Side-chain swaps in a minibinder against a YCII-related protein

The target was a YCII-related domain-containing protein from Acidobacteriaceae.

Target sequence: MELMAHFFIKLIGPRPTFPFDMNESERALMTQHAQYFQERFNQRKVLIYGPVMDPQGPYGMGVLEVADDAEARGIMDADPSVVAGLNRYEMYPMKIGGAQASAV

Starting binder sequence: SNPPWGIRDFLIFLKGFKEAEEIRRFIKLLQEIDIPVNAERGIKFMKELLKDVDADKLSDEEIIKLFKKAKKKVEKLAEELEKQ

Predicted starting complex, target first:
Amino acid sequence: MELMAHFFIKLIGPRPTFPFDMNESERALMTQHAQYFQERFNQRKVLIYGPVMDPQGPYGMGVLEVADDAEARGIMDADPSVVAGLNRYEMYPMKIGGAQASAV
Amino acid sequence: SNPPWGIRDFLIFLKGFKEAEEIRRFIKLLQEIDIPVNAERGIKFMKELLKDVDADKLSDEEIIKLFKKAKKKVEKLAEELEKQ
Repeated sequence: MELMAHFFIKLIGPRPTFPFDMNESERALMTQHAQYFQERFNQRKVLIYGPVMDPQGPYGMGVLEVADDAEARGIMDADPSVVAGLNRYEMYPMKIGGAQASAV
Repeated sequence: SNPPWGIRDFLIFLKGFKEAEEIRRFIKLLQEIDIPVNAERGIKFMKELLKDVDADKLSDEEIIKLFKKAKKKVEKLAEELEKQ
């Protein structure tokens, strides 16, 4: 409990033009996903998150601060966009070398 | 409230394109995909602008120049939408 573990998350959408070409059902899922991640951020389980505008397809990134691997997987497996099969994720253990507050 | 993905986010995405191969792939994807009526305004506009482009028949220099011009038109659209 005293030591926290950190995981890098890459959240991968269904196609390279997503999310700009979302249909209505996909938009509803991404709204739920955004609320889900905001809640985990408010609980300090997510340290940073947001879209990365990769020309090969935008993807979501996140850094989790959790007790262990099982907690990290539990958070990501319960993401509404993952449950629905819209998005999939990759997860890698990491160490934080430093972090600064964003100007924004 | 407005959707989280607006024309300025699409413009950020477009700024990441550096290589002719990435641009050709994206143009072909735009021509292949069925974009919903309520999709982001910039991607819809760009699909229309590029609908008749044969990306495989243009040189690397030609495709980069064409994409740069298309990006500028999306920037102008963004400015017009912000006046509303």

All structures and outcomes here were computed, and none was checked by experiment.

The first variant put threonine in place of the binder's Ala39, which touched target Asp21, and leucine in place of Glu40, which met target Phe20 and shared a backbone hydrogen bond with it. With these swaps in place, the binder was predicted to underperform the starting design, which remained the reference. Thr39 gained hydrogen bonds to the backbone of target Phe20 and Met22, while Leu40 lost its own. That trade did not clearly explain the result.

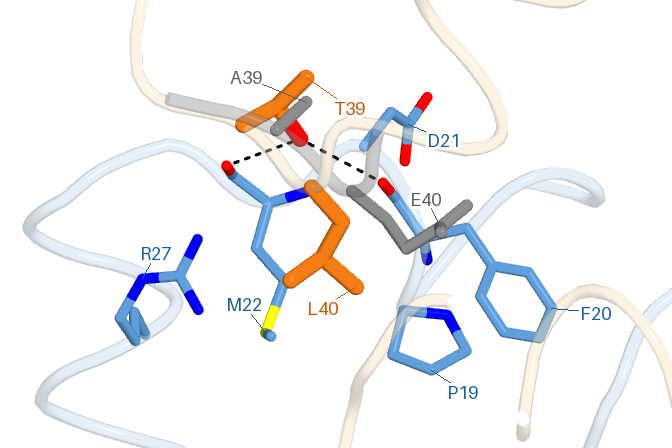
Threonine in place of Ala39 and leucine in place of Glu40 near target Phe20, Asp21 and Met22, with old side chains gray, new ones orange and target residues blue. The close-ups each come from a single predicted structure, whose polar contacts are dashed; only those that persist from model to model count as bonds in the text.

Next came tyrosine in place of Phe13, a first-helix residue lying against target Phe20, Met53, Asp54, Pro55 and Pro58, and glutamate in place of Asn38, whose backbone bonded to target Arg27. The pair raised predicted affinity, and this variant became the reference. Tyr13 kept the ring's contacts and added a hydrogen bond to the target's Pro55 backbone, plausibly anchoring it. Glu38 met target Asn23 and bonded to the Glu24 backbone, despite the like charge there. Binder Asp9 also reached target Phe20. Either swap could have supplied the gain.

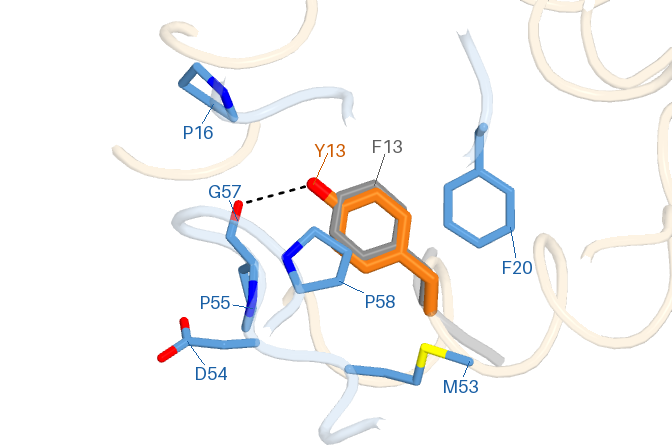
Tyrosine in place of Phe13 among target Phe20, Met53, Pro55 and Pro58.

Alanine in place of Glu22, which touched target Pro55, came with phenylalanine in place of Arg25, which grazed target Pro55 and Gln56, and arginine in place of Glu40, beside target Phe20. Carrying these, the binder was predicted to bind far worse than the reference. No reliable pose emerged, so the cause stayed unclear.

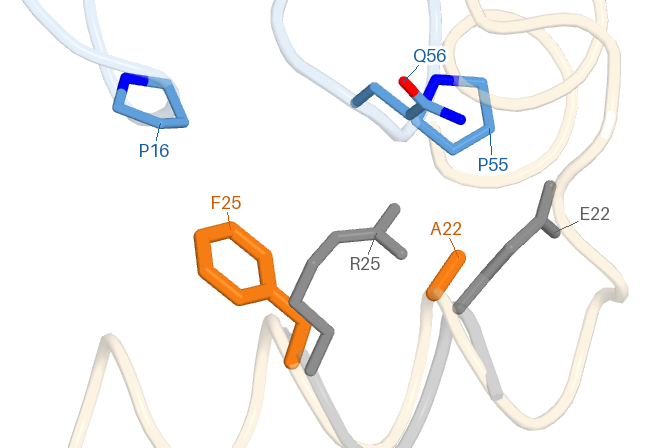
Phenylalanine in place of Arg25 and alanine in place of Glu22 near target Pro55 and Gln56, overlaid on the reference pose.

Another variant had glutamate in place of Ile12, serine in place of Glu38 and valine in place of Ile43. The old residues touched target Met53, Asn23 and Glu24, and Thr17 and Phe20, respectively. It appeared in the model to fall far short of the reference. Ser38 found hydrogen bonds to target Met22 and Arg27, but Glu12 hardly reached Met53 and Val43 lost Thr17. A charge beside methionine and a shorter side chain probably weakened the nonpolar packing.

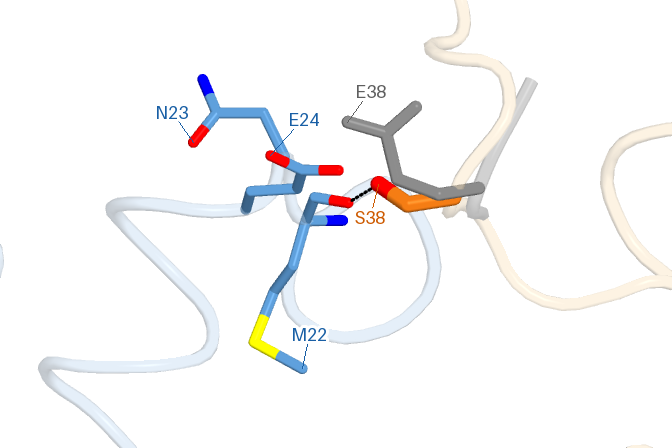
Serine in place of Glu38 near target Met22, Asn23 and Glu24.

Tyrosine in place of Phe17, a loop residue against target Pro55, was combined with histidine in place of Arg25, at the interface's edge, and leucine in place of Ile43. These swaps lowered predicted affinity sharply. Tyr17 bonded to the target's Pro55 backbone, but His25 made no lasting contact and Leu43 traded target Thr17 for Asp21. Binder Asp9 and Glu22 lost their contacts too, suggesting a shifted fit that a new hydrogen bond could not offset.

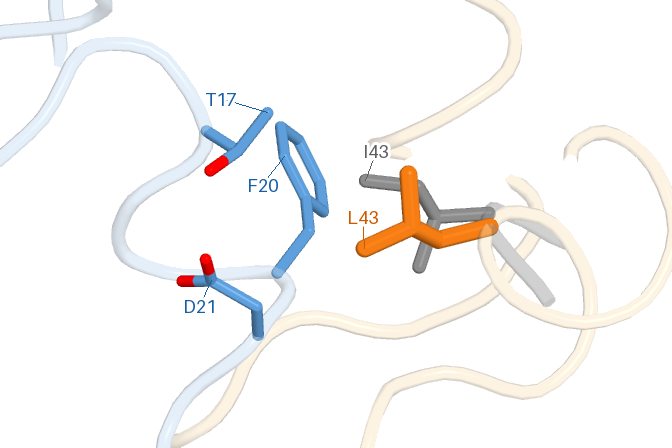
Leucine in place of Ile43 near target Thr17, Phe20 and Asp21.

Isoleucine in place of Tyr13, the ring spanning target Phe20 and the Pro55 loop, came with methionine in place of the peripheral Arg25. Carrying both, the binder was expected to bind worse than the reference. Ile13 kept most nonpolar contacts but lost target Asp54 and the hydrogen bond, and Met25 found no steady partner. Hydrophobic bulk alone seemed an incomplete substitute for tyrosine.

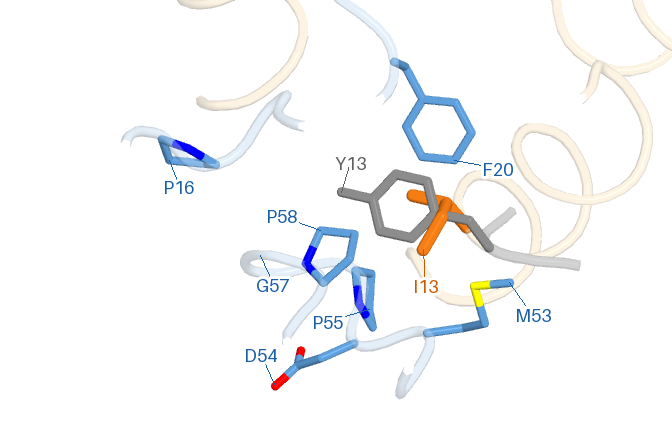
Isoleucine in place of Tyr13 near target Phe20, Met53 and Pro55.

Threonine in place of Phe17, on target Pro55, was paired with valine in place of Ile43, on target Thr17 and Phe20. With these in place, the binder was predicted to trail the reference badly. The binder's Thr17 only brushed Pro55, and Val43 again lost the target's Thr17. Both smaller side chains probably left gaps.

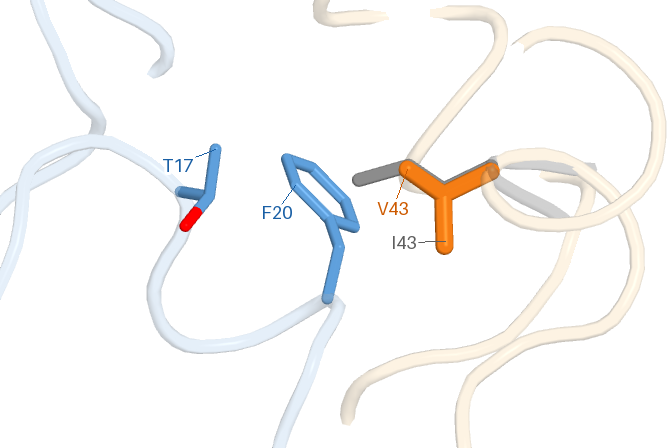
Valine in place of Ile43 beside target Thr17 and Phe20.

Tyrosine in place of Phe17 returned with methionine in place of Glu22, both at positions touching target Pro55. The pair cut computed affinity steeply. The model could not place the binder with confidence, so contacts offered no explanation.

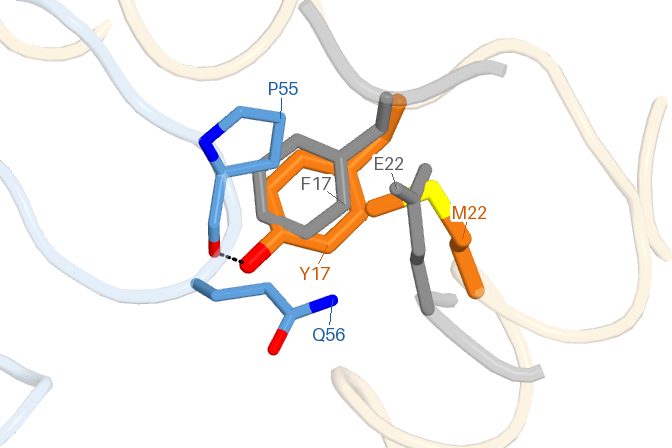
Tyrosine in place of Phe17 and methionine in place of Glu22 near target Pro55 and Gln56.

Lysine in place of Tyr13 and serine in place of Glu22 changed residues touching target Pro55, while glutamate in place of Pro36 changed one against target Asp21 and Asn23. Carrying all three, the binder was predicted to bind much worse than the reference. Its pose was uncertain. Lysine may have suited the nonpolar patch poorly, and Glu36 may have repelled target Asp21.

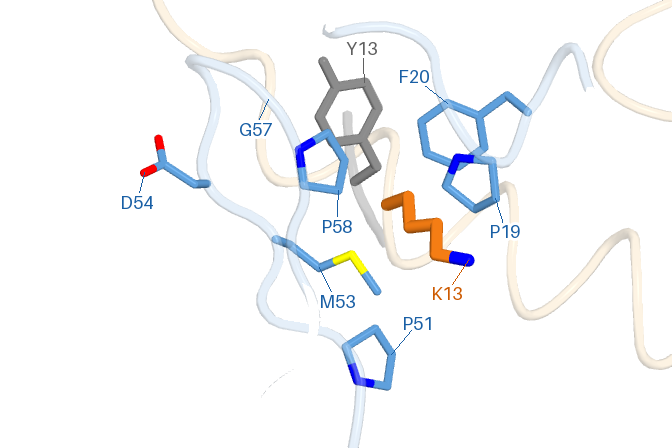
Lysine in place of Tyr13 near target Phe20, Met53 and Pro58.

Phenylalanine in place of Tyr13 removed the hydroxyl near target Pro55. With it came arginine in place of Phe26, which skimmed target Thr17, and aspartate in place of Glu38, beside target Asn23 and Glu24. This binder appeared in the model to lag far behind the reference, with no dependable pose. The starting design had docked with Phe13, so the missing hydroxyl was unlikely to be the whole cause.

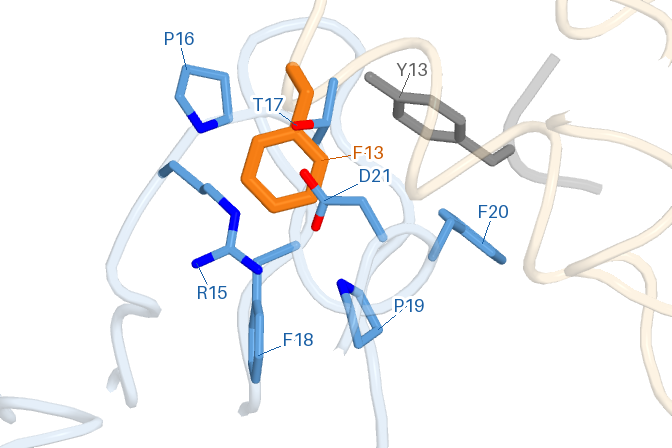
Phenylalanine in place of Tyr13, overlaid on the reference pose, with target Arg15 through Asp21.

Phenylalanine in place of Leu29, against target Pro16 and Thr17, was joined by isoleucine in place of both Pro36 and Glu38, which between them touched target Asp21, Asn23 and Glu24. The swaps greatly lowered predicted affinity. No clear pose formed, though the isoleucines may have been poor partners for that polar stretch.

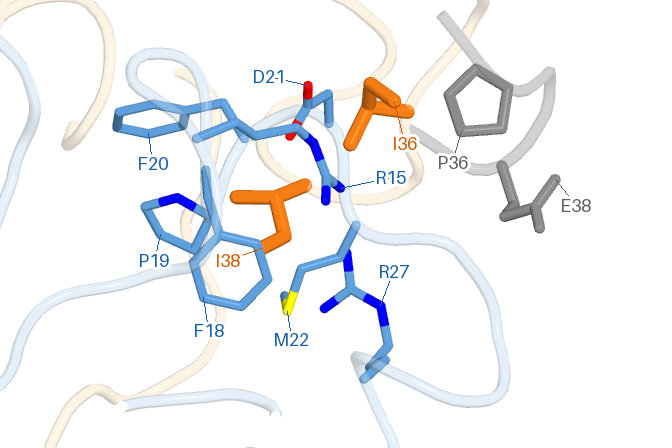
Isoleucine in place of Glu38 and Pro36 near target Asp21, Met22 and Arg27, overlaid on the reference pose.

A further variant had methionine in place of Ile12, on target Met53, tyrosine in place of Phe17, on target Pro55, and asparagine in place of Ile35, just reaching target Asp21. Carrying these, the binder was expected to bind far worse than the reference. The pose was unresolved. Tyr17 had now appeared in three poor variants, which made it suspect, although it was never tested alone.

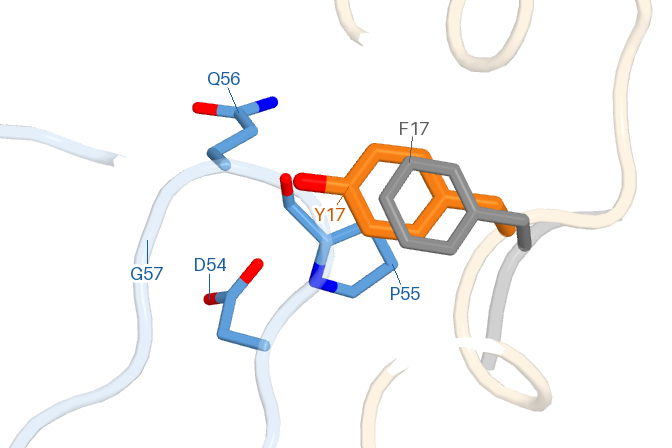
Tyrosine in place of Phe17 near target Pro55 and Gln56, overlaid on the reference pose.

Leucine in place of Gly16, which scarcely touched target Pro55, came with valine in place of Leu29, on target Pro16 and Thr17. With both in place, the binder was predicted to underperform the reference by a wide margin. Leu16 met target Met53, Asp54 and Pro55, Val29 kept only Pro16, and Tyr13 gained a bond to the target's Pro16 backbone. Binder Asp9 and Glu22 lost their contacts, so the bulky leucine may have pushed the binder out of position.

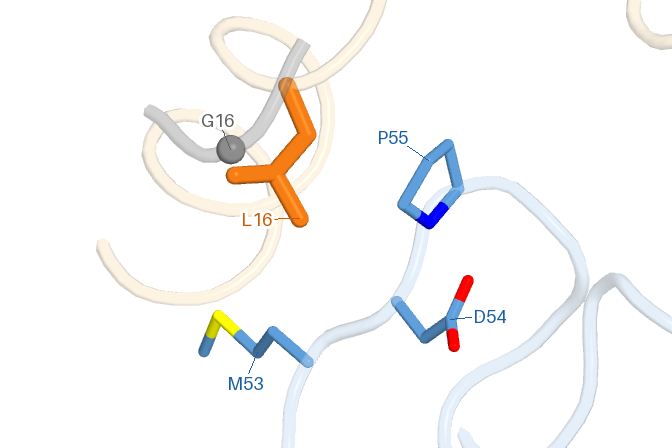
Leucine in place of Gly16 beside target Met53, Asp54 and Pro55.

Tyrosine in place of Trp5 changed a loop residue against target Pro19, Phe20, Met22, Pro51 and Met53. It came with glutamine in place of Glu22, on target Pro55, and lysine in place of Glu40, bonded to target Phe20. The swaps raised predicted affinity, and this variant became the reference. Tyr5 gave up target Met22 and Met53 for Met30, perhaps a better fit for a smaller ring, and Gln22 kept Pro55. Lys40 lost the backbone bond and lay against the like-charged target Arg27, so the contacts did not readily explain the gain.

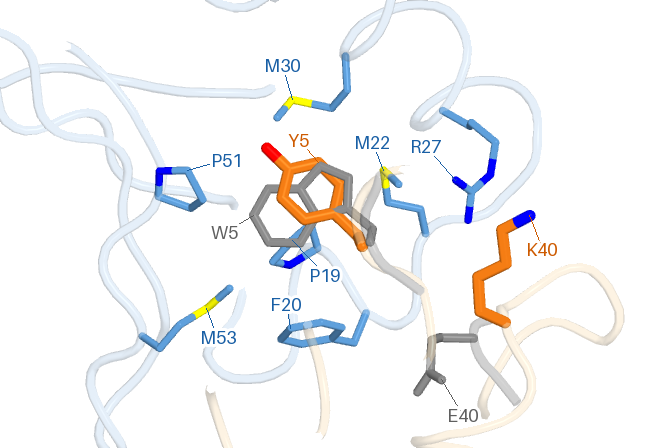
Tyrosine in place of Trp5 and lysine in place of Glu40 near target Phe20, Arg27, Met30 and Pro51.

Leucine in place of Ile12, on target Met53, was combined with serine in place of Gly16, near target Pro55, and isoleucine in place of Leu29, on target Pro16 and Thr17. Carrying these, the binder was predicted to bind better than the reference, and it took over that role. Leu12 and Ser16 both touched target Met53, while Ile29 kept only Pro16. Serine may have filled a space too tight for leucine, though its effect was not isolated.

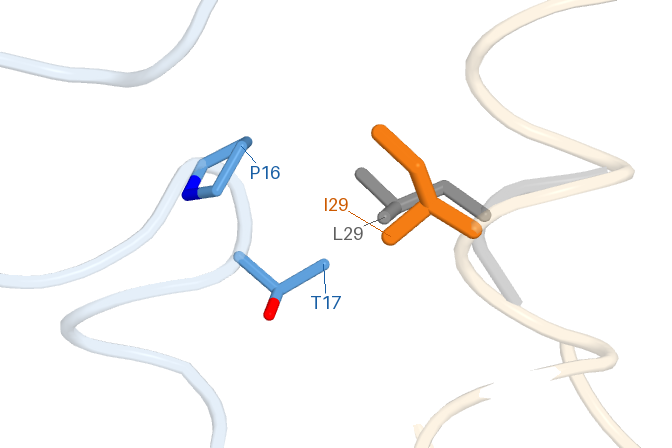
Isoleucine in place of Leu29 beside target Pro16 and Thr17.

Arginine in place of Tyr5 and leucine in place of both Phe10 and Tyr13 removed aromatic rings that all touched target Phe20. With these in place, the binder appeared in the model to fall far below the reference. Arg5 held no stable contact, and Leu10 kept Phe20, but Leu13 lost target Asp54 and Pro55 along with the hydrogen bond. The rings' broad faces probably mattered on this nonpolar surface.

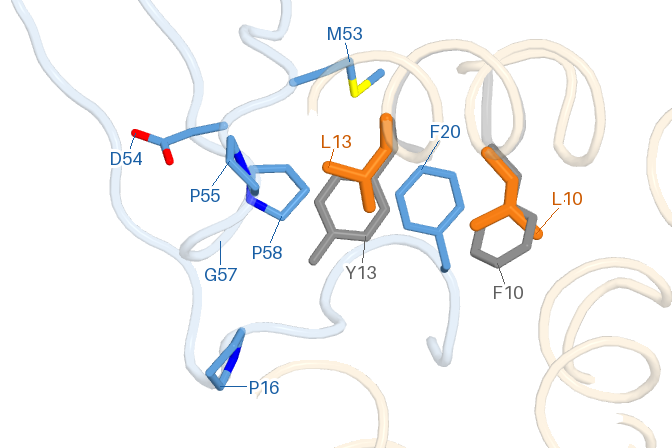
Leucine in place of Tyr13 and Phe10 near target Phe20, Met53 and Pro58.

Leucine in place of Phe10, on target Phe20, also came with methionine in place of Glu38, by target Asn23 and Glu24, and tyrosine in place of Ile43, on target Thr17 and Phe20. These swaps lowered predicted affinity substantially. Leu10 still touched Phe20, and Met38 touched Glu24 without a hydrogen bond. Tyr43 added target Asp21, but binder Ile29 lost target Pro16, hinting that the larger ring disturbed the fit.

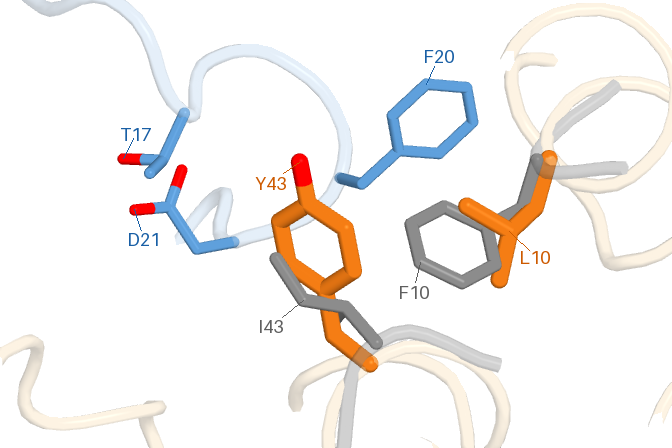
Tyrosine in place of Ile43 and leucine in place of Phe10 near target Thr17, Phe20 and Asp21.

The best design was therefore the reference carrying Tyr5, Leu12, Tyr13, Ser16, Gln22, Ile29, Glu38 and Lys40. It had a confidently modelled interface and was predicted to bind far better than the start.

Final sequence: SNPPYGIRDFLLYLKSFKEAEQIRRFIKILQEIDIPVEAKRGIKFMKELLKDVDADKLSDEEIIKLFKKAKKKVEKLAEELEKQ

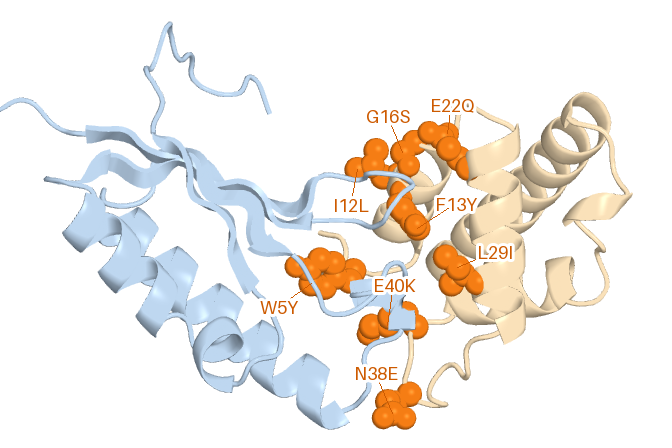
The final complex, with the target pale blue, the binder pale orange and side chains that differ from the start as orange spheres.

The predictions favored a binder that covered the target's Phe20 and its Met53 to Pro58 loop with aromatic rings: tyrosine at binder position 5, phenylalanine at 10 and 17, and tyrosine at 13, hydrogen-bonded to the target's Pro55 backbone. They also favored leucine at 12 and a small serine at 16 against target Met53, isoleucine at 43 against target Thr17 and Phe20, and glutamate at 38 beside target Asn23 and Glu24. They disfavored charges on the nonpolar patch, nonaromatic replacements for the rings, tyrosine at 17, bulk at 16 and every replacement tried at 43. Since the swaps always came in groups, each of these preferences remained an inference.